Shaping a minibinder against PrpF

The binder covers a surface of PrpF, a putative AcnD-accessory protein from Pseudomonadota, made up of an exposed strand edge near the amino terminus, a hydrophobic patch beside it, and a neighboring helix and loop. All structures and binding effects described here are computational predictions, with no experimental measurement behind them.

Target sequence: MPQIKIPAVYYRGGTSKGIFFKRTDLPAAAQQEGEARDKILLRVLGSPDPYGKQIDGLGNASSSTSKAVISDKSERADHDVDYLFGQVSIDKPFVDWSGNCGNLTAAVGTFAIEQGLVDKSKIPSDGICTVKIWQKNIGKTIIAHVPMQNGAVLETGDFELDGVIFRQPKYKSNF

Starting binder, 81 residues: MSEAVLEIYIDPDRDRVRVVRATRDARLRRELRREFMRALNEMLDEKKPSIRLVIIRGEDGDLVIKVEYDGNYIYLVLPPL

Predicted structure:
């Protein structure tokens, strides 16, 4: 089977941390509700772990660090993006899609802008970018007011380095 | 320093990452993951609101977390399942 590469962003929001995916970057079988989507999120966070440590993934052994977000351009004409939140169980093979995470909600607007999910004509070079978010889990509208400076999101401060650089790392004892 | 814990090769012609060797010592693997997560969380808590990752599932079922940092890449290799 060929190698699968999924771009993601690991965000801090308040006391929460979560892994964010653009829906269209997920494997096709995982782009919709179902077992395939849940299995990817479980695997990435290192769940289920009966010892509650998540040492085989990105989860950090607490509910506040076992979280995932999937976002896409909205299919609703009156919203910019769709936002889907998953609470990934630490010790059970289960993702809870019934709620929202207020802490990570603040990062959704930034993610949407930086991932090209917001129409570029709506993004000012300076000032506030208003992102209208459809929270799919609970069926609510969230309005994010994202400060911009010089064409960049101000709250992120520094931008990540562009692109993927091909390197041949060899023989590392730690990072 | 004489023994590699992780060997990763990138094939630029095919845009592939191949895990050649990953430690089978569960204690060492757990320690490397702990150090990786501490560095990642320290960065998020002190310097950046977010960090870009690439989640890579290899042909043998290994999960590789690739982190771009300061023009370089750090890889965390996790076993199948």
């Amino acid at each position: 089977m060929p190698q699968i590469k999924i771009p993601a962003v690991y965000y801090r929001g308040g006391t929460s941390k979560g892994i964010f995916f653009k829906r269209t970057d997920l494997p096709a079988a995982a782009q919709q509700e179902g077992e395939a989507r849940d299995k990817i999120l479980l695997r990435v966070l290192g769940s289920p772990d009966p010892y509650g440590k998540q040492i085989d993934g990105l989860g950090n052994a607490s509910s506040s660090t076992s979280k995932a977000v999937i976002s896409d351009k909205s299919e609703r004409a009156d919203h910019d993006v769709d936002y889907l939140f998953g609470q990934v169980s630490i010790d059970k093979p289960f993702v809870d899609w019934s709620g929202n995470c207020g802490n990570l909600t603040a990062a959704v607007g930034t993610f949407a802008i930086e991932q090209g999910l917001v129409d570029k004509s709506k993004i000012p070079s300076d000032g506030i970018c208003t992102v209208k978010i459809w929270q799919k889990n609970i069926g609510k509208t969230i309005i994010a007011h994202v400060p911009m400076q010089n064409g960049a999101v101000l709250e992120t401060g520094d931008f990540e380095l562009d692109g993927v650089i091909f390197r041949q790392p060899k023989y590392k004892s730690n990072f | 320093m004489s023994e590699a814990v992780l060997e990763i090769y990138i094939d630029p012609d095919r845009d592939r990452v191949r895990v050649v060797r990953a430690t089978r010592d569960a204690r060492l693997r757990r320690e490397l993951r702990r150090e990786f997560m501490r560095a990642l969380n320290e960065m998020l808590d002190e310097k950046k609101p977010s960090i870009r990752l690439v989640i890579i599932r290899g042909e043998d079922g290994d999960l590789v977390i690739k982190v771009e940092y300061d023009g370089n890449y750090i890889y965390l290799v996790l076993p199948p399942l």

The binder's third strand and the loop before it pair with the target through backbone hydrogen bonds to Ile4, Ile6, Ala8, Tyr10 and Arg12. Its helix lies across target Tyr10, Lys17, Ile55 and Leu58, and its tail reaches target Arg43 and Asp56. Each step makes one or more substitutions in the best design so far, called the parent.

The first step assesses Leu53Thr, and the variant is predicted to fall far short of the parent. In the third strand, binder Leu53 hydrogen-bonds to the backbone of target Ala8 and rests against Ala8 and Ile19. With threonine, no reliable binding arrangement emerges. A polar side chain that branches close to the backbone may fit this nonpolar site poorly. Leucine stays.

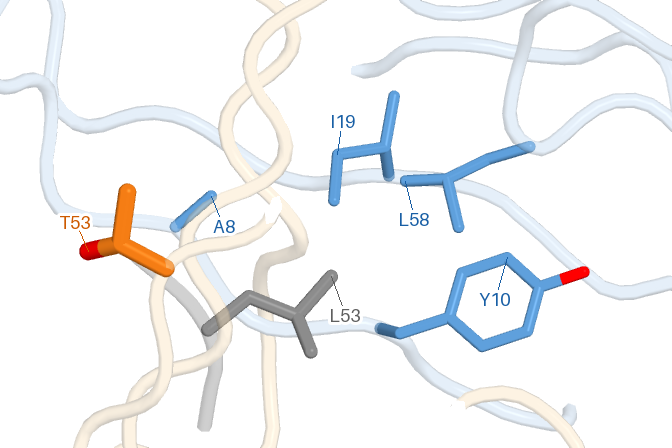
Leu53Thr, with the variant laid onto the parent's pose, showing the old side chain in gray, the new in orange, and target Ala8, Tyr10, Ile19 and Leu58 in blue. Each close-up shows one of several predicted models, with close polar atoms joined by dashes; some don't hold up in repeat predictions, and the text doesn't count them.

Predicted engagement of the target by the Ile51Val variant intensifies. Both residues, in the third strand, make the same backbone hydrogen bond to target Tyr10, but the binder shifts and its Asn41 loses contact with target Lys17. Valine also favors strands and is one carbon smaller, which may let the binder settle better, although the contacts do not establish why. This variant becomes the parent.

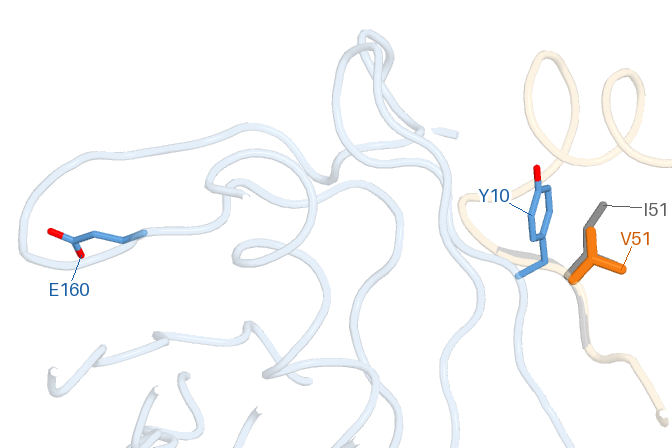
Ile51Val beside target Tyr10 and Glu160.

With Arg57Phe in place, the binder outperforms the parent in the prediction. This third-strand position keeps its backbone bond to target Ile4. Whereas arginine leans on Ile4, phenylalanine reaches target Ile6, Ile40 and Arg43. An aromatic ring plausibly suits these largely aliphatic surroundings, and it removes a positive charge near the target's arginine. The substitution is carried forward.

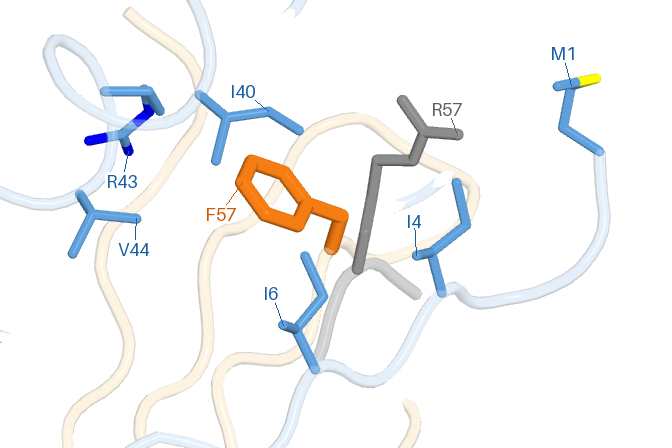
Arg57Phe among target Ile4, Ile6, Ile40 and Arg43.

The model estimates that Arg33Lys and Ile55Leu together boost binding. In the binder's helix, lysine preserves arginine's hydrogen bonds to the backbone of target Gln54, Gly57 and Gly59. In the third strand, leucine preserves the bond to target Ile6 and the contacts with Phe21 and Val44. Nearby packing adjusts, with binder Leu63 gaining target Val44 and binder Phe57 losing target Arg43. The fit may be closer overall, but neither substitution can be credited alone. Both are kept.

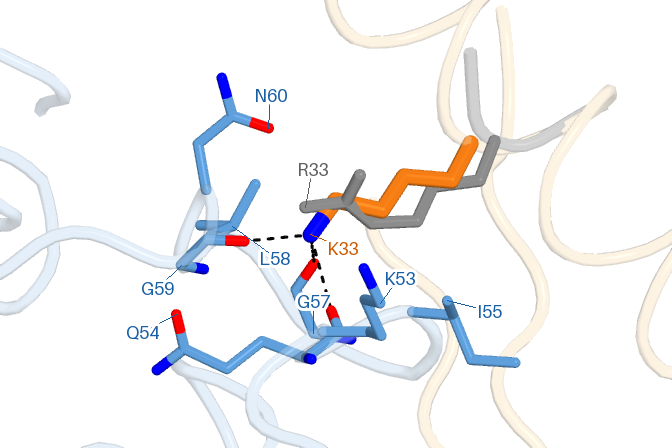
Arg33Lys beside target Gln54, Ile55, Gly57 and Gly59.

Assessed as a pair, Asp45Arg and Pro79Trp give a binder predicted to underperform the parent. Asp45 in the binder's helix and Pro79 in its tail make backbone hydrogen bonds to target Arg12 and Arg43, respectively. The new arginine finds no lasting partner, and tryptophan only grazes target Arg43 and Asp56. Charge repulsion or the loss of proline's rigidity could be responsible. Neither is retained.

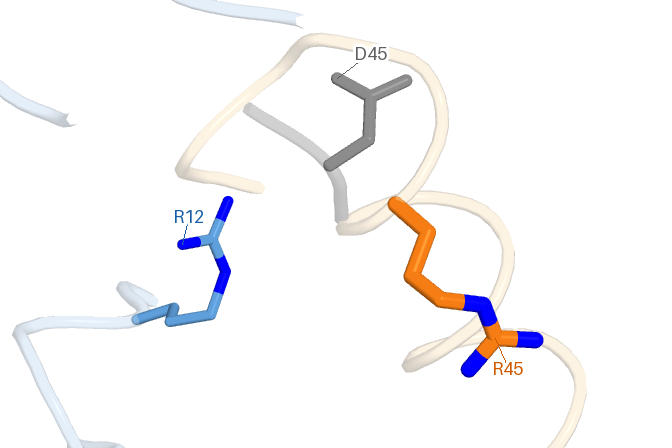
Asp45Arg near target Arg12.

Computed engagement by the Leu81Ile variant persists essentially unchanged. The binder's last residue lies against target Arg43 as either isomer, which suggests that branching matters little here. Binder Leu78 loses its backbone bond to that arginine at no evident cost. The parent stands.

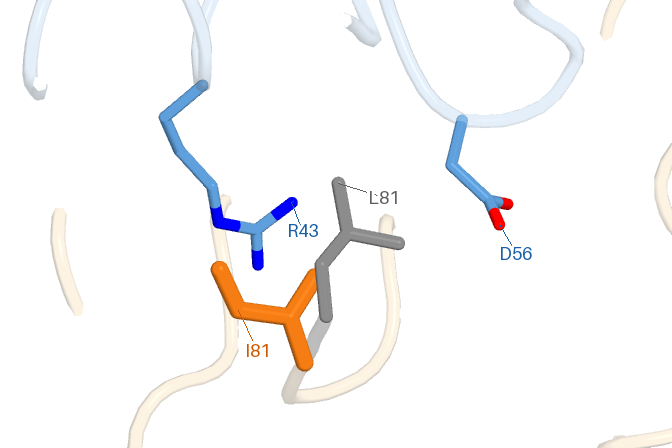
Leu81Ile near target Arg43 and Asp56.

With Ser50Ile and Val54Ser in place, the binder is expected to underperform the parent. Both lie in the third strand. Isoleucine adds target Val9 to the existing contact with Tyr11, but the new serine only brushes target Lys5, where valine rests in the parent. Binder Leu53 also loses its packing against target Ala8 and Ile19. Giving up a strand-favoring valine may outweigh the added contact, though the pair does not separate these effects. Both are discarded.

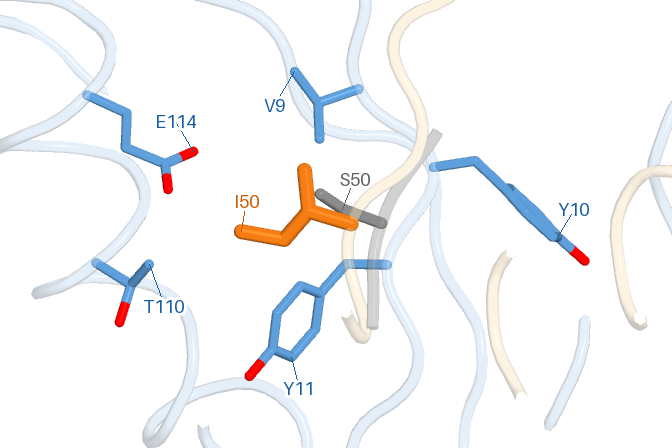
Ser50Ile beside target Val9, Tyr10 and Tyr11.

By the model's estimate, Arg16His leaves binding about the same. Arginine, in the binder's second strand, skims target Met1, Gln3 and Lys5, while histidine sits against Gln3 and hydrogen-bonds to it. Such a bond may gain little if it simply replaces one to water. Arginine is retained.

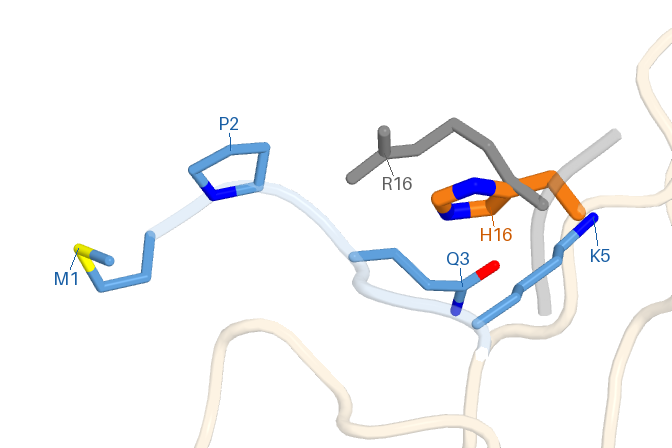
Arg16His near target Met1, Pro2, Gln3 and Lys5.

The next step assesses Phe36Tyr with Leu78Met, and the modelled binder performs like the parent. In the helix, phenylalanine's faint contact with target Leu58 disappears with tyrosine. In the fifth strand, methionine keeps leucine's backbone bond to target Arg43 and its contact with Asp56, and adds Gly57. These small changes may be neutral or may cancel. Neither is adopted.

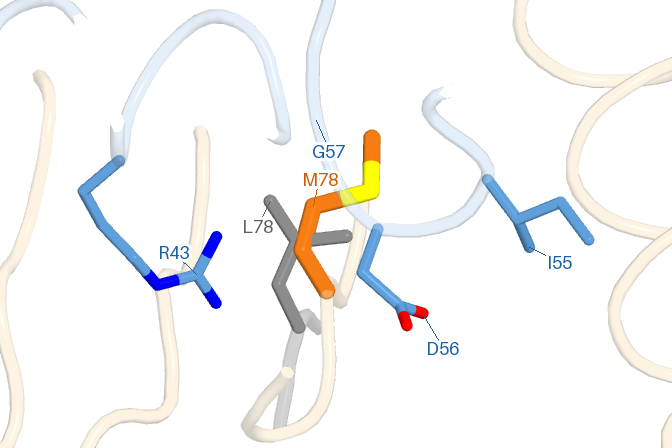
Leu78Met beside target Arg43, Asp56 and Gly57.

Engagement by the Pro49Ile variant is predicted to hold steady. This residue, in the loop before the third strand, retains its backbone bond to target Arg12 while trading contact with target Glu155 for Tyr11 and Thr110. Binder Asp45 loses its own bond to target Arg12, so gains and losses may balance. Proline stays.

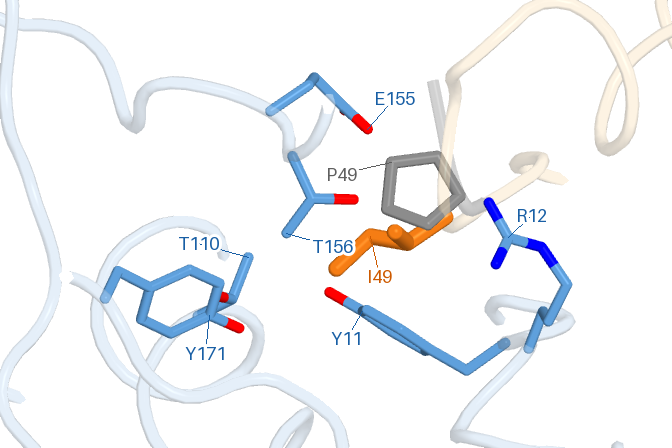
Pro49Ile among target Tyr11, Arg12, Thr110 and Glu155.

With Leu81Phe in place, the binder matches the parent in computed binding. The ring makes only glancing contact with target Arg43, against which leucine packs. Taken with the isoleucine result, this suggests that the exact shape of the terminal side chain matters little. The parent is unchanged.

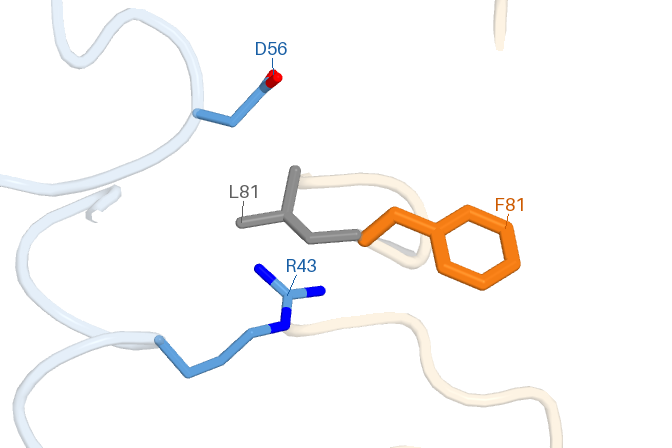
Leu81Phe near target Arg43 and Asp56.

The model estimates that Leu40Arg greatly diminishes binding. Leucine projects from the binder's helix onto target Tyr10. Arginine still touches that tyrosine and even hydrogen-bonds to it, but brings a positive charge close to target Lys17, which loses its hydrogen bond with binder Asn41. Repulsion and the cost of drawing a charge out of water probably outweigh the new bond. Leucine is kept.

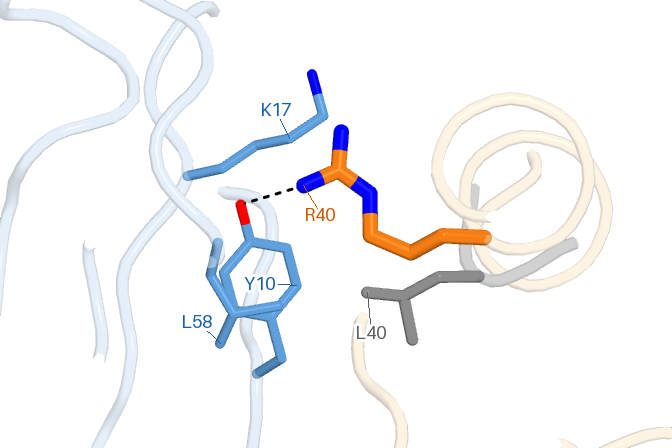
Leu40Arg beside target Tyr10, Lys17 and Leu58.

When Lys48Gly and Leu53Gly are assessed together, the binder is predicted to outperform the parent. In the binder's loop, Lys48 has no steady partner, and its replacement just reaches target Glu155. Binder Gly53 keeps the backbone bond to target Ala8 but gives up leucine's packing against Ala8 and Ile19. Meanwhile, binder Phe36 gains contact with target Leu58, and binder Leu44 with target Arg12. Removing bulk may let the helix settle closer, though either glycine could be responsible. The earlier threonine result may thus reflect what threonine introduces more than the loss of leucine. Both glycines enter the parent.

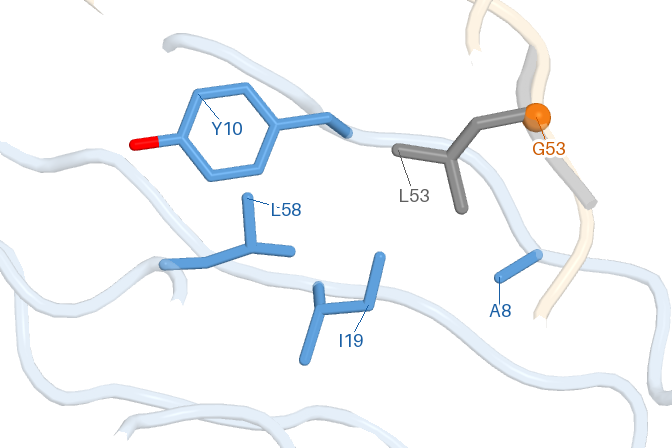
Leu53Gly among target Ala8, Tyr10, Ile19 and Leu58.

Predicted engagement by the Arg16Ile variant remains about the same. In this parent, the second-strand arginine bonds to the backbone of target Met1 and lies against Gln3, whereas isoleucine scarcely reaches Gln3 and Lys5. As with histidine, the contacts of this side chain seem to count for little. The substitution is not taken up.

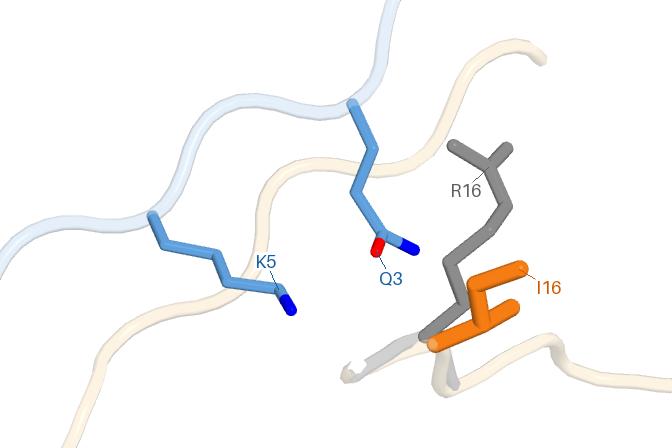
Arg16Ile near target Gln3 and Lys5, with the parent laid onto the new pose.

With Gly58Leu in place, the binder falls below the parent in predicted binding. Glycine, at the end of the third strand, lightly touches target Gln3. Leucine forms a backbone bond to target Ile4, and binder Arg52 gains salt bridges to target Glu114 and Glu155. However, binder Gly53 loses its bond to target Ala8, and binder Phe36 leaves target Leu58. The new contacts appear to come at the expense of the central strand pairing. Glycine remains.

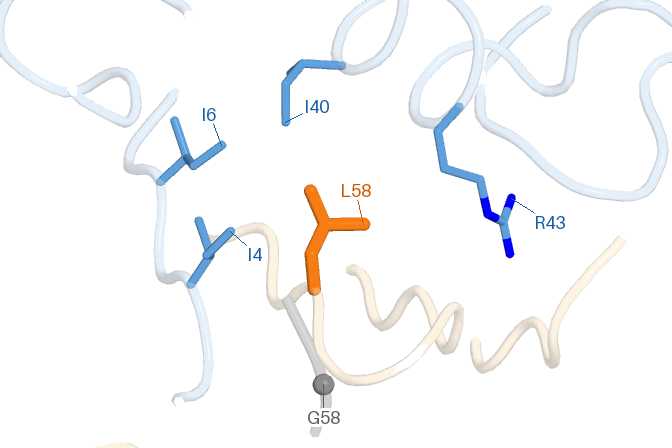
Gly58Leu near target Ile4, Ile6, Ile40 and Arg43, with the parent laid onto the new pose.

According to the model, Leu55Gln sharply diminishes binding. Leucine bonds to the backbone of target Ile6 and nestles among Ile6, Phe21 and Val44. Glutamine has only marginal contact with target Ile6 and Pro7. Binder Val54 now pairs with target Ala8, suggesting a slipped strand, and binder Asp15 loses its salt bridge to target Lys5. A site that accepts isoleucine and leucine probably cannot satisfy a polar amide. The variant is set aside.

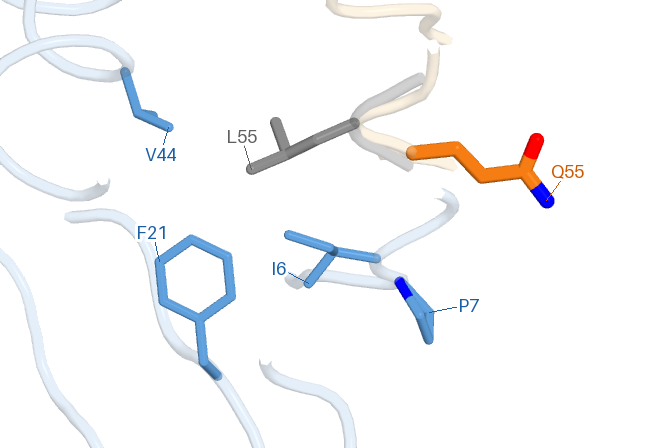
Leu55Gln with target Ile6, Pro7, Phe21 and Val44.

Assessing Pro49Leu yields a binder predicted to underperform the parent. Leucine keeps the loop's backbone bond to target Arg12 and its contact with Glu155, and adds Gln168. Farther away, binder Arg16, Phe36 and Val54 lose contacts with target Met1, Leu58 and Ile6, respectively. Since isoleucine is tolerated here in an earlier parent, proline does not seem strictly required, and the local contacts leave the decline unexplained. The parent is retained.

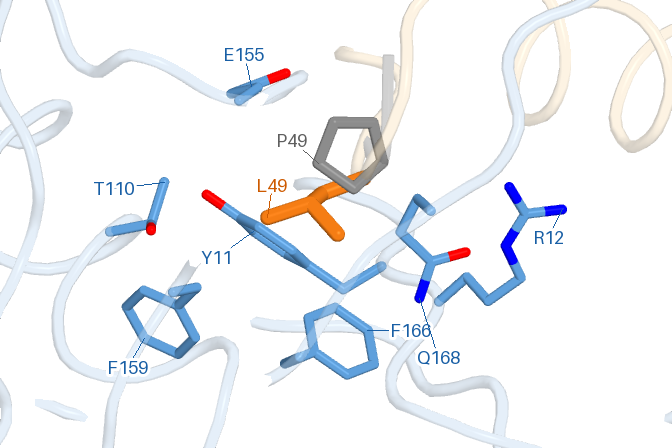
Pro49Leu among target Tyr11, Arg12, Glu155 and Gln168.

The best design overall carries Arg33Lys, Lys48Gly, Ile51Val, Leu53Gly, Ile55Leu and Arg57Phe. It is predicted to bind far better than the starting design, and its interface is modelled with confidence.

Final sequence: MSEAVLEIYIDPDRDRVRVVRATRDARLRRELKREFMRALNEMLDEKGPSVRGVLIFGEDGDLVIKVEYDGNYIYLVLPPL

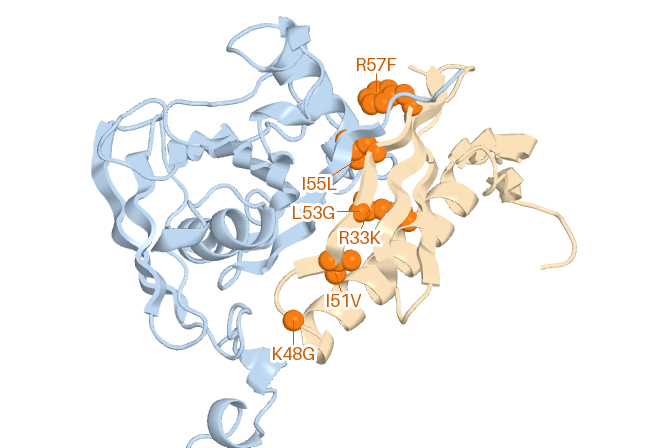
The final complex, with the target in pale blue, the binder in pale orange, and side chains that differ from the start as orange spheres.

The predictions favor a binder that preserves backbone pairing from its positions 49, 51, 53, 55 and 57 to target Arg12, Tyr10, Ala8, Ile6 and Ile4. Along this stretch they favor valine at 51, an aliphatic residue at 55 against target Phe21 and Val44, and phenylalanine at 57. Glycine at 53 does well in company with glycine at 48. On the binder's helix, they favor leucine at 40 against target Tyr10, and a positively charged hydrogen-bond donor at 33 for the backbone of target Gln54, Gly57 and Gly59. The tail holds target Arg43 and Asp56 through binder positions 78 and 79, while positions 16 and 81 tolerate the alternatives tried.

The largest predicted penalties come from threonine at binder position 53, glutamine at 55, and arginine at 40 beside target Lys17. Leucine at 49 or 58 is also disfavored, as are the pairs Asp45Arg with Pro79Trp and Ser50Ile with Val54Ser. On this surface, the predictions reward keeping the strands paired and the hydrophobic sites free of polar groups more consistently than they reward extra contacts.